# Side-Chain Chemistry at a Minibinder Interface with ATP Synthase Subunit Delta

A protein surface that mixes exposed hydrophobic groups with charged ones sets a binder two tasks at once. The nonpolar side chains need a partner of complementary shape, while the charges must either stay in water or find new polar partners. A largely helical site on ATP synthase subunit delta from a Bacteroidales bacterium posed this problem for a minibinder of 71 residues.

Target sequence: MKGTKLAARYAKALFDFAQEKGEIEKVSKDILFINEVFHIYKDLRVTINCPVVRVDKKINILNAIFKSEISEISFRYLQLILRKKREVQITTICEEFVKLYKKYKNIITLNIYSPFTLDEKTLDNVKQKIKAFTQAEVEVITHIKRGLIGGLAFKFDDYYMDLSVKKQLDNIKKELVDKSYQSNF

Starting binder sequence: MSEEVFEELKEIFEEYGEGEMRLLALVVRYQMDKGLSDERALEIVRRVKEESEGKSAEELYERLKRALEAQ

Backbone model:
């Protein structure tokens, strides 16, 4: 818990500094890149998080990997994290920064829960409807939930929508009534 | 990037010793910047690696950077 609060303060400090310097877009790209590398590259995580490895050696490793590919602000910030002995929190700091950036850019996360993989057309249609409703950019994350019999569920912000079999059956019932009226024409 | 493709890239870059980490990070960076699929990124790496046999890690880095940036 204390580590998460401290990570948020580190992320906020970087975010405010980057915004003040007019480099928020550049720094946010760097943060996404750094976060991805730390997530996928286990050998890097093990080495950087090793307490017996000297700080100057950790700095040299990050210099070799990142210095030529990220902004000076972002690189100096990595050095600061290492000098403050917060390297265990690097991914948490990056994730807190991404939260701040998404709020700044008015990006919402749409979680779609489905028993099966949805086709791209259905995903795009839902994305566009939510985008129109919220007036925000929409990031879609799909989850496979085999226990969701005959339906979909959506979660974004405080809204939860259930498009289960019951709701689909109710919609089919309405369509059949409407078609019956049209058929009597 | 899938873990499977990342491990394949590690195997390709393994011979470059300390240069491995830098080469891997470069590929990750440009895949993210260019929106490349895992398959396209791997294809570019294999082509450039084959063309760069016998070259140093630094020479491979520069050639790979140019190829990825041109995407």

All structures and outcomes were computed rather than measured, with each effect judged by comparing the scores of predicted interfaces.

In the starting model, binder helix 2 lay across the nonpolar part of the site, which included target F33, V37, Y41 and I65. Helix 1 met target I40, Y41 and D43 on one side, and helix 4 reached the target loop bearing S68 and E69 on the other. Every edit was made in the binder, and each mutant was built from the running best and compared with it.

## Helix 2 and the surface around target F33

The mutant L26->D ranked far lower than the starting design. Binder L26, in helix 2, had only grazed target E69, yet with aspartate there the complex could not be modelled with confidence. A carboxylate near that glutamate may have been repelled, and aspartate is also a much poorer helix former than leucine.

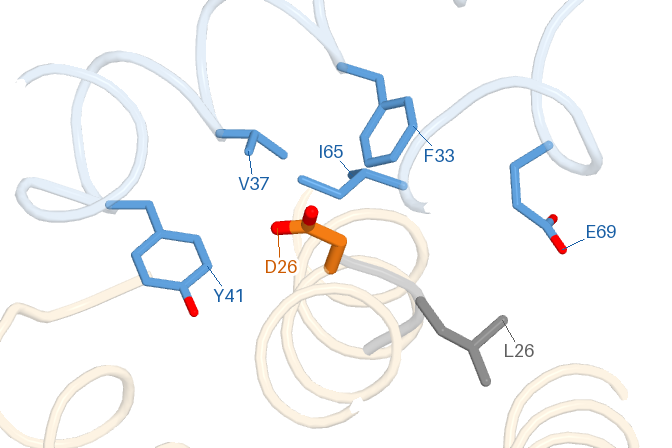
L26->D overlaid on the earlier pose, with the old side chain in gray, the new one in orange and target F33, V37, Y41, I65 and E69 in blue. The close-ups each come from a single predicted structure, whose polar contacts are dashed; the text follows the consensus of the predictions, so the two can differ.

Combining V28->L with Y30->R, both in helix 2, had a strongly negative predicted effect. Binder V28 had rested against target F33, E36 and V37, whereas binder Y30 had made only marginal contact with target E69. No reliable placement emerged for the mutant. Leucine may have fitted the valine's space poorly, but its effect could not be separated from that of the arginine.

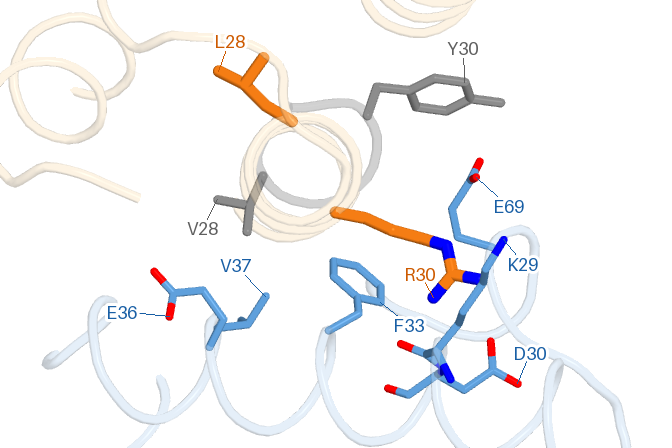
V28->L and Y30->R overlaid on the earlier pose, with target K29, D30, F33, E36, V37 and E69.

## Helix 1 and the beginning of helix 2

F6->L left the ranking essentially unchanged and was not kept. In helix 1, the phenylalanine had covered target I40 and Y41, while leucine reached only I40. Binder K10 gave up its salt bridge to target D43 and leaned on target Y41, which also gained a hydrogen bond from binder E20. These gains may have offset the losses.

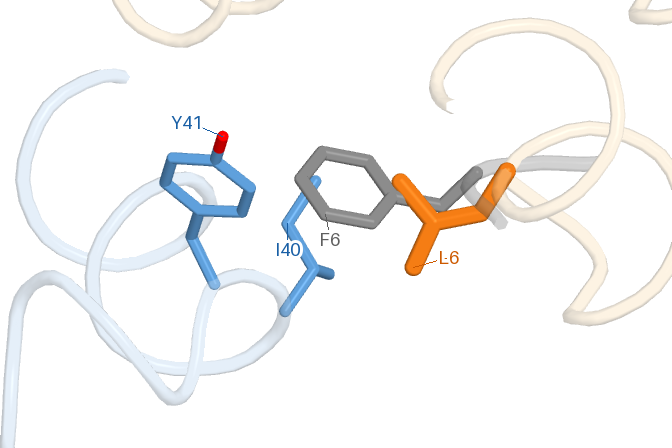
F6->L beside target I40 and Y41.

With G19->S and L24->A, computed binding went up, and this mutant became the running best. Neither glycine nor serine at position 19, early in helix 2, held a steady contact with the target. Shortening binder L24 removed its contact with target Y41, and binder V28 lost touch with target V37. The contacts therefore did not explain the gain, and neither edit could be credited alone.

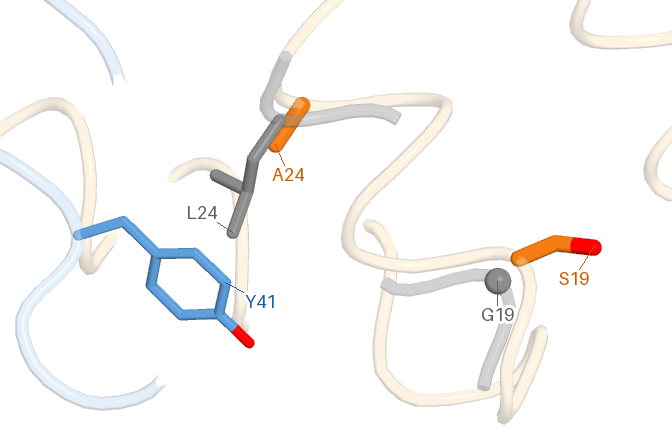
L24->A and G19->S, shown with target Y41.

E14->R was superior by the score and was also carried forward. This helix 1 position had no persistent target contact before or after the edit. Reversing its charge might have suited a site rich in acidic residues, or altered interactions within the binder, but no direct contact supported either idea.

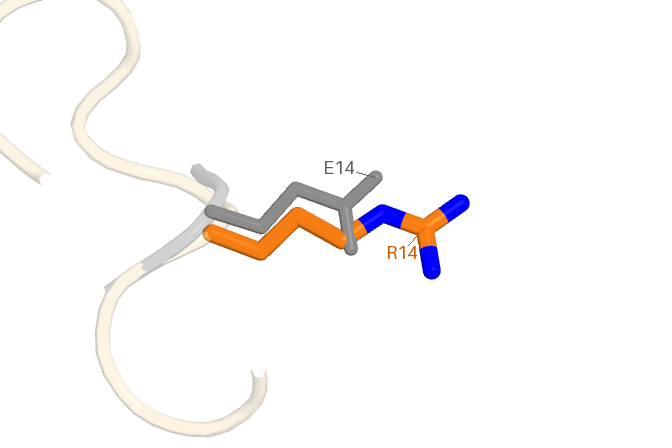
E14->R, with no target residue near enough to be drawn.

The pair M1->K and R22->I was expected to hurt binding severely. In the running best, binder M1 had formed a backbone hydrogen bond to target E36, and binder R22 in helix 2 had brushed target A64 and S68. The mutant's position on the target was uncertain. Lysine could in principle make the same backbone bond, and the arginine's contacts were slight, so the cause of so large a drop remained unclear.

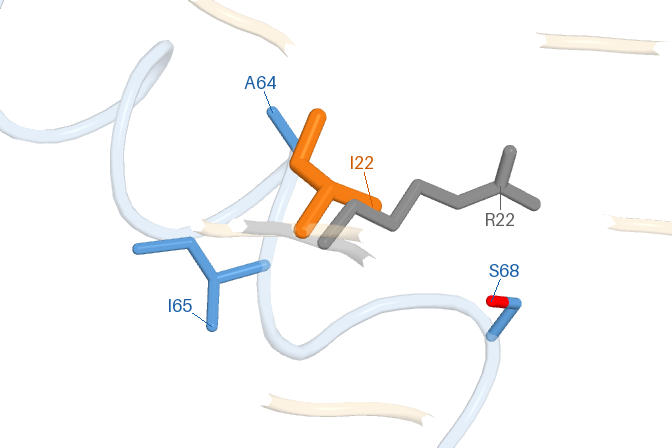
R22->I with target A64, I65 and S68.

## The charged side chains of helix 2

Computed binding fell sharply with R29->I. Binder R29 had formed a salt bridge with target D30, donated a hydrogen bond to the backbone of target K29 and lain against target F33, despite the nearby positive charge of target K26. Isoleucine offered nonpolar surface but could make neither polar bond, which may be why the prediction no longer settled on a binding mode.

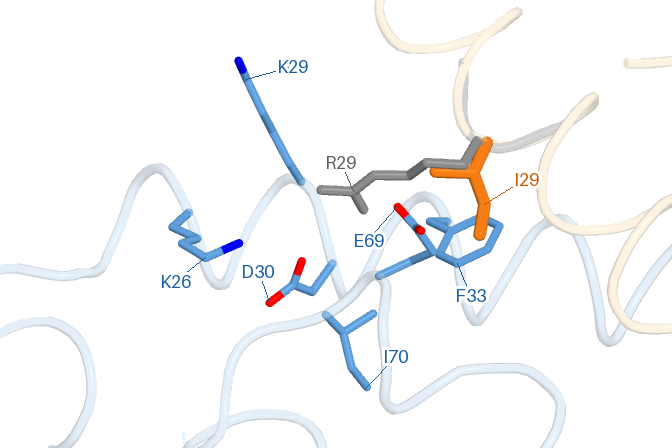
R29->I superposed on the earlier pose, with target K26, K29, D30, F33, E69 and I70.

A mutant carrying M1->S and R29->E was far inferior by the score and gave no dependable complex. Binder M1 had bonded to target E36 through its backbone, a group that serine retained. Glutamate at position 29, however, put an acid where arginine had paired with target D30. Repulsion there was a plausible cause, although the two edits were not separated.

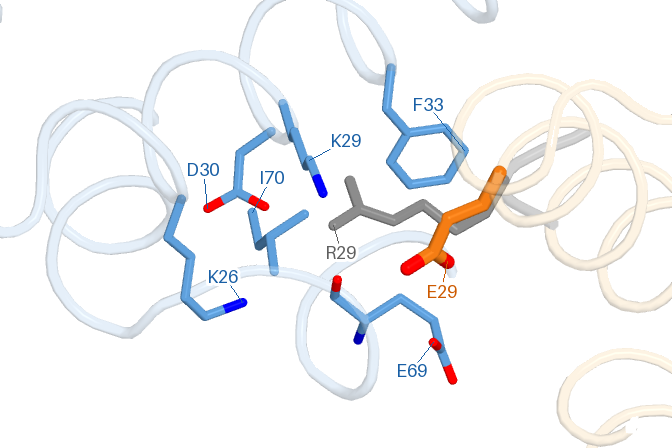
R29->E superposed on the earlier pose, with target K26, K29, D30, F33, E69 and I70.

The predicted effect of E20->S was neutral, and the running best stood. Neither side chain engaged the target steadily, consistent with a position that mattered little to the interface. Binder R29 was no longer close to the like charge of target K26, but this brought no evident benefit.

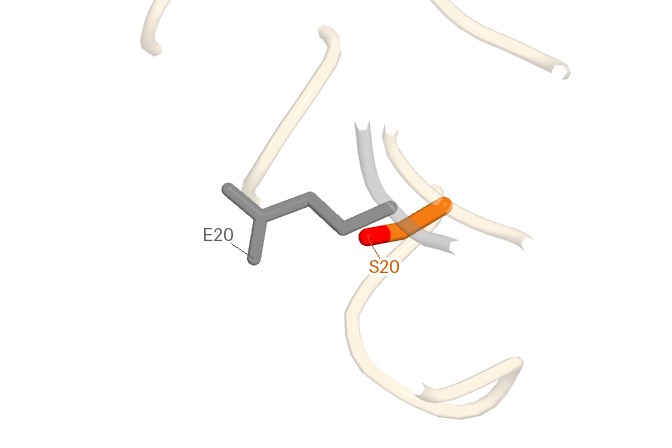
E20->S, with no target residue within drawing distance.

R29->D ranked far below the running best, and the binder could not be placed reliably. Aspartate could not reproduce the arginine's salt bridge to target D30 or its hydrogen bond to the target backbone, and it had little hydrocarbon to lay against target F33. Since a nonpolar replacement had also fared badly, loss of the arginine's interactions offered a more general explanation than repulsion alone.

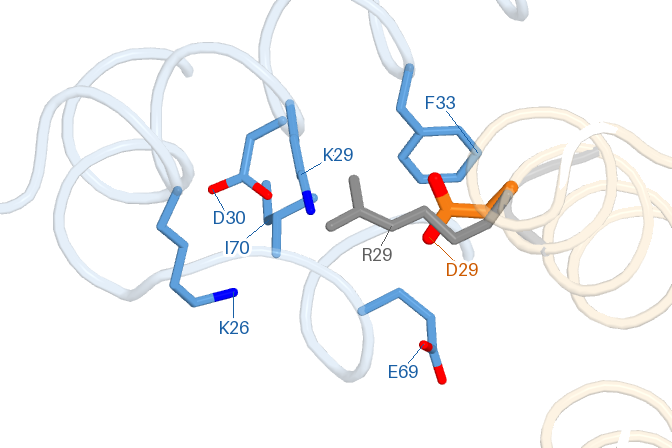
R29->D laid onto the earlier pose, with target K26, K29, D30, F33, E69 and I70.

## The hydrophobic face and its margins

Together, M21->A, V28->I and E62->K had a positive predicted effect, and all three entered the running best. Binder M21 had contacted target Y41, whereas the smaller alanine touched both Y41 and I65 of the target. At position 28, valine had been touching only target F33, and isoleucine added target E36 and V37. Position 62, in helix 4, made no steady contact in either form.

Elsewhere, binder M1 gained contact with target I40 and binder A25 with target F33, while binder R29 ceased to lie near target K26. The pattern suggested that helix 2 had seated more closely, but this mutant alone could not show which edit was responsible.

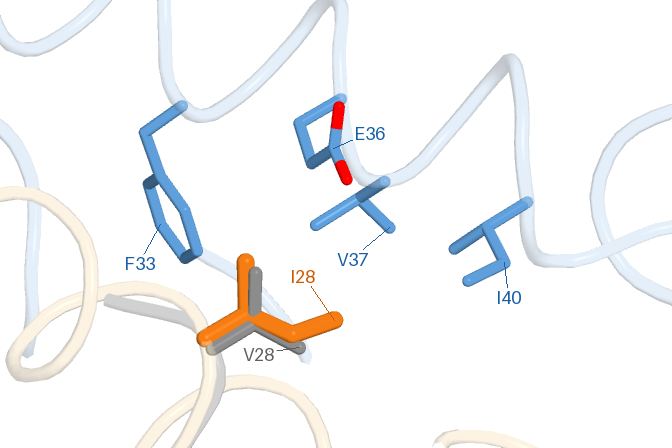
V28->I with target F33, E36, V37 and I40.

E20->R made no appreciable difference to the ranking and was not adopted. The glutamate had only skimmed target Y41, and arginine found no lasting partner. Together with the serine mutant, this suggested that charge at position 20 mattered little.

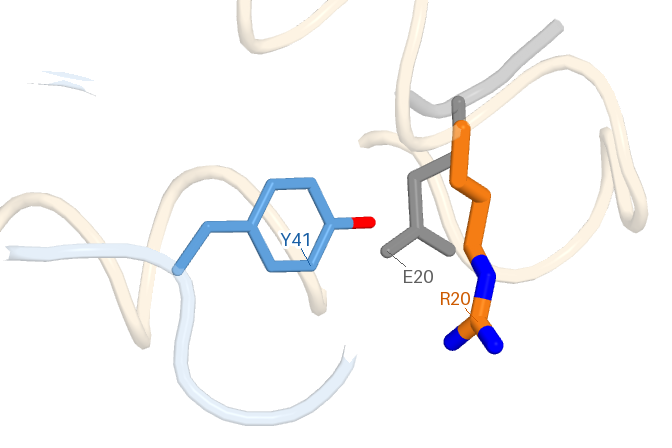
E20->R beside target Y41.

The triple mutant E3->K, K10->E and L26->I sent computed binding steeply down, leaving no trustworthy model of the complex. Binder E3 had lightly touched target I40, and binder L26 had rested on target E69. Binder K10 had both lain against target Y41 and paired with target D43. Turning that salt bridge into a pair of acids was a likely liability, though the other edits may have contributed.

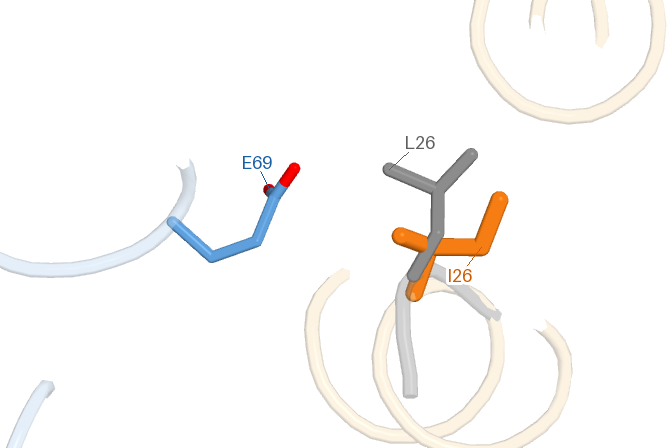
L26->I beside target E69.

D33->K with E39->D ranked about level with the running best, which was retained. These positions, in helices 2 and 3 respectively, had no stable target contacts in either design. That probably explained why a charge reversal and a shortened acid were tolerated together.

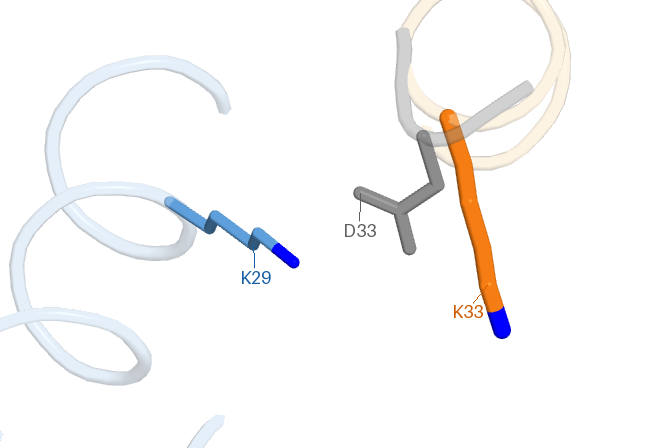
D33->K shown with target K29.

The predicted effect of K10->Y, A25->F and Y61->N was strongly negative, and no arrangement of the two chains was convincing. Binder K10 had engaged target Y41 and D43, binder A25 had sat against target F33, and binder Y61 had hydrogen bonded to target S68 and E69. Tyrosine at 10 lacked the charge for a salt bridge, phenylalanine at 25 may have crowded a close contact, and asparagine at 61 may have been too short to reach the loop. Any of these could have driven the decline.

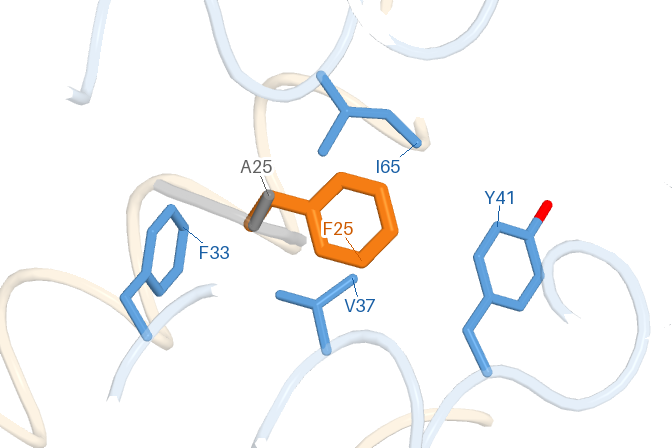
A25->F with target F33, V37, Y41 and I65.

## The end of helix 2 opposite target F33 and E36

The reversion I28->V ranked higher and became the running best. Valine kept the isoleucine's contacts with target F33, E36 and V37 and added target I40. Binder E3 also settled against target I40, while binder R29 again approached target K26. The smaller side chain may have allowed a snugger fit. This result implied that the earlier gain had come from M21->A, E62->K or both, since isoleucine was not needed to sustain it.

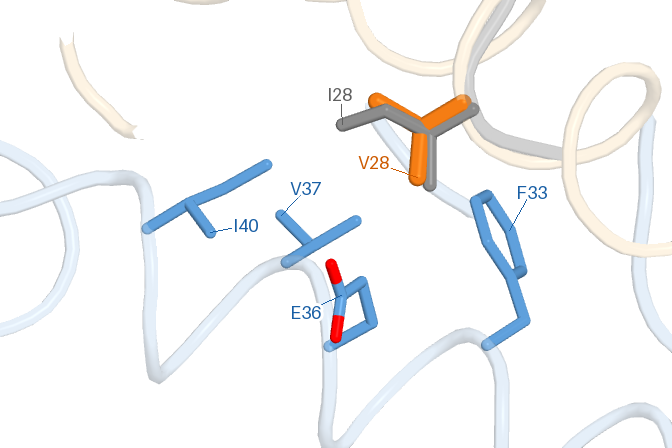
I28->V with target F33, E36, V37 and I40.

K10->E, V28->L and M32->R together were expected to hurt greatly, and the mutant lacked a credible docking geometry. Binder K10 had contacted target Y41 and D43, binder V28 had fitted among target F33, E36, V37 and I40, and binder M32 had covered target L32, F33 and E36. Charge repulsion, excess bulk and a new charge on a largely nonpolar patch were all possible causes. K10->E and V28->L had each appeared in another poorly ranked mutant, but neither was ever tested alone.

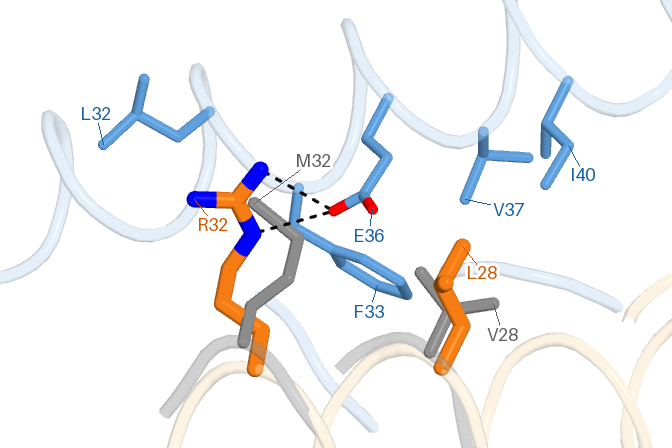
V28->L and M32->R with target L32, F33, E36, V37 and I40.

## The interface as a whole

The best design overall was the mutant produced by I28->V. It differed from the start by E14->R, G19->S, M21->A, L24->A and E62->K, ranked far higher than the starting design, and had a confidently predicted interface.

Final binder sequence: MSEEVFEELKEIFREYGESEARLAALVVRYQMDKGLSDERALEIVRRVKEESEGKSAEELYKRLKRALEAQ

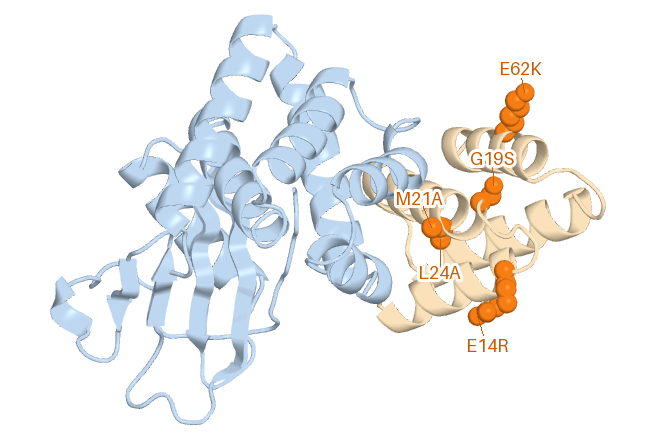
The final complex, with the target in pale blue, the binder in pale orange and the side chains that differ from the start as orange spheres.

The predictions favored a compact nonpolar face on helix 2. Binder A21 met target Y41 and I65, while binder A25, V28 and M32 gathered around target F33. Valine was preferred to isoleucine at position 28, and the alanines at 21 and 24 each arrived in an improved mutant. Leucine at 28, phenylalanine at 25 and arginine at 32 appeared only in combinations that ranked far lower, which made them choices to treat with caution.

Around this face, the favored designs set long basic side chains against the target's acids: binder R29 with target D30, binder K10 with target D43, and binder K65 with target E69. Binder Y61 added hydrogen bonds to the target loop, and binder M1, E3 and F6 covered target I40. The evidence was strongest for arginine at 29, where every replacement tried accompanied a large predicted loss, whereas positions 20, 33 and 39 tolerated the edits made there. Overall, the predictions favored keeping these salt bridges and the leucine at 26, keeping the central side chains small, and avoiding acids at binder positions 26 and 29 and, less certainly, 10.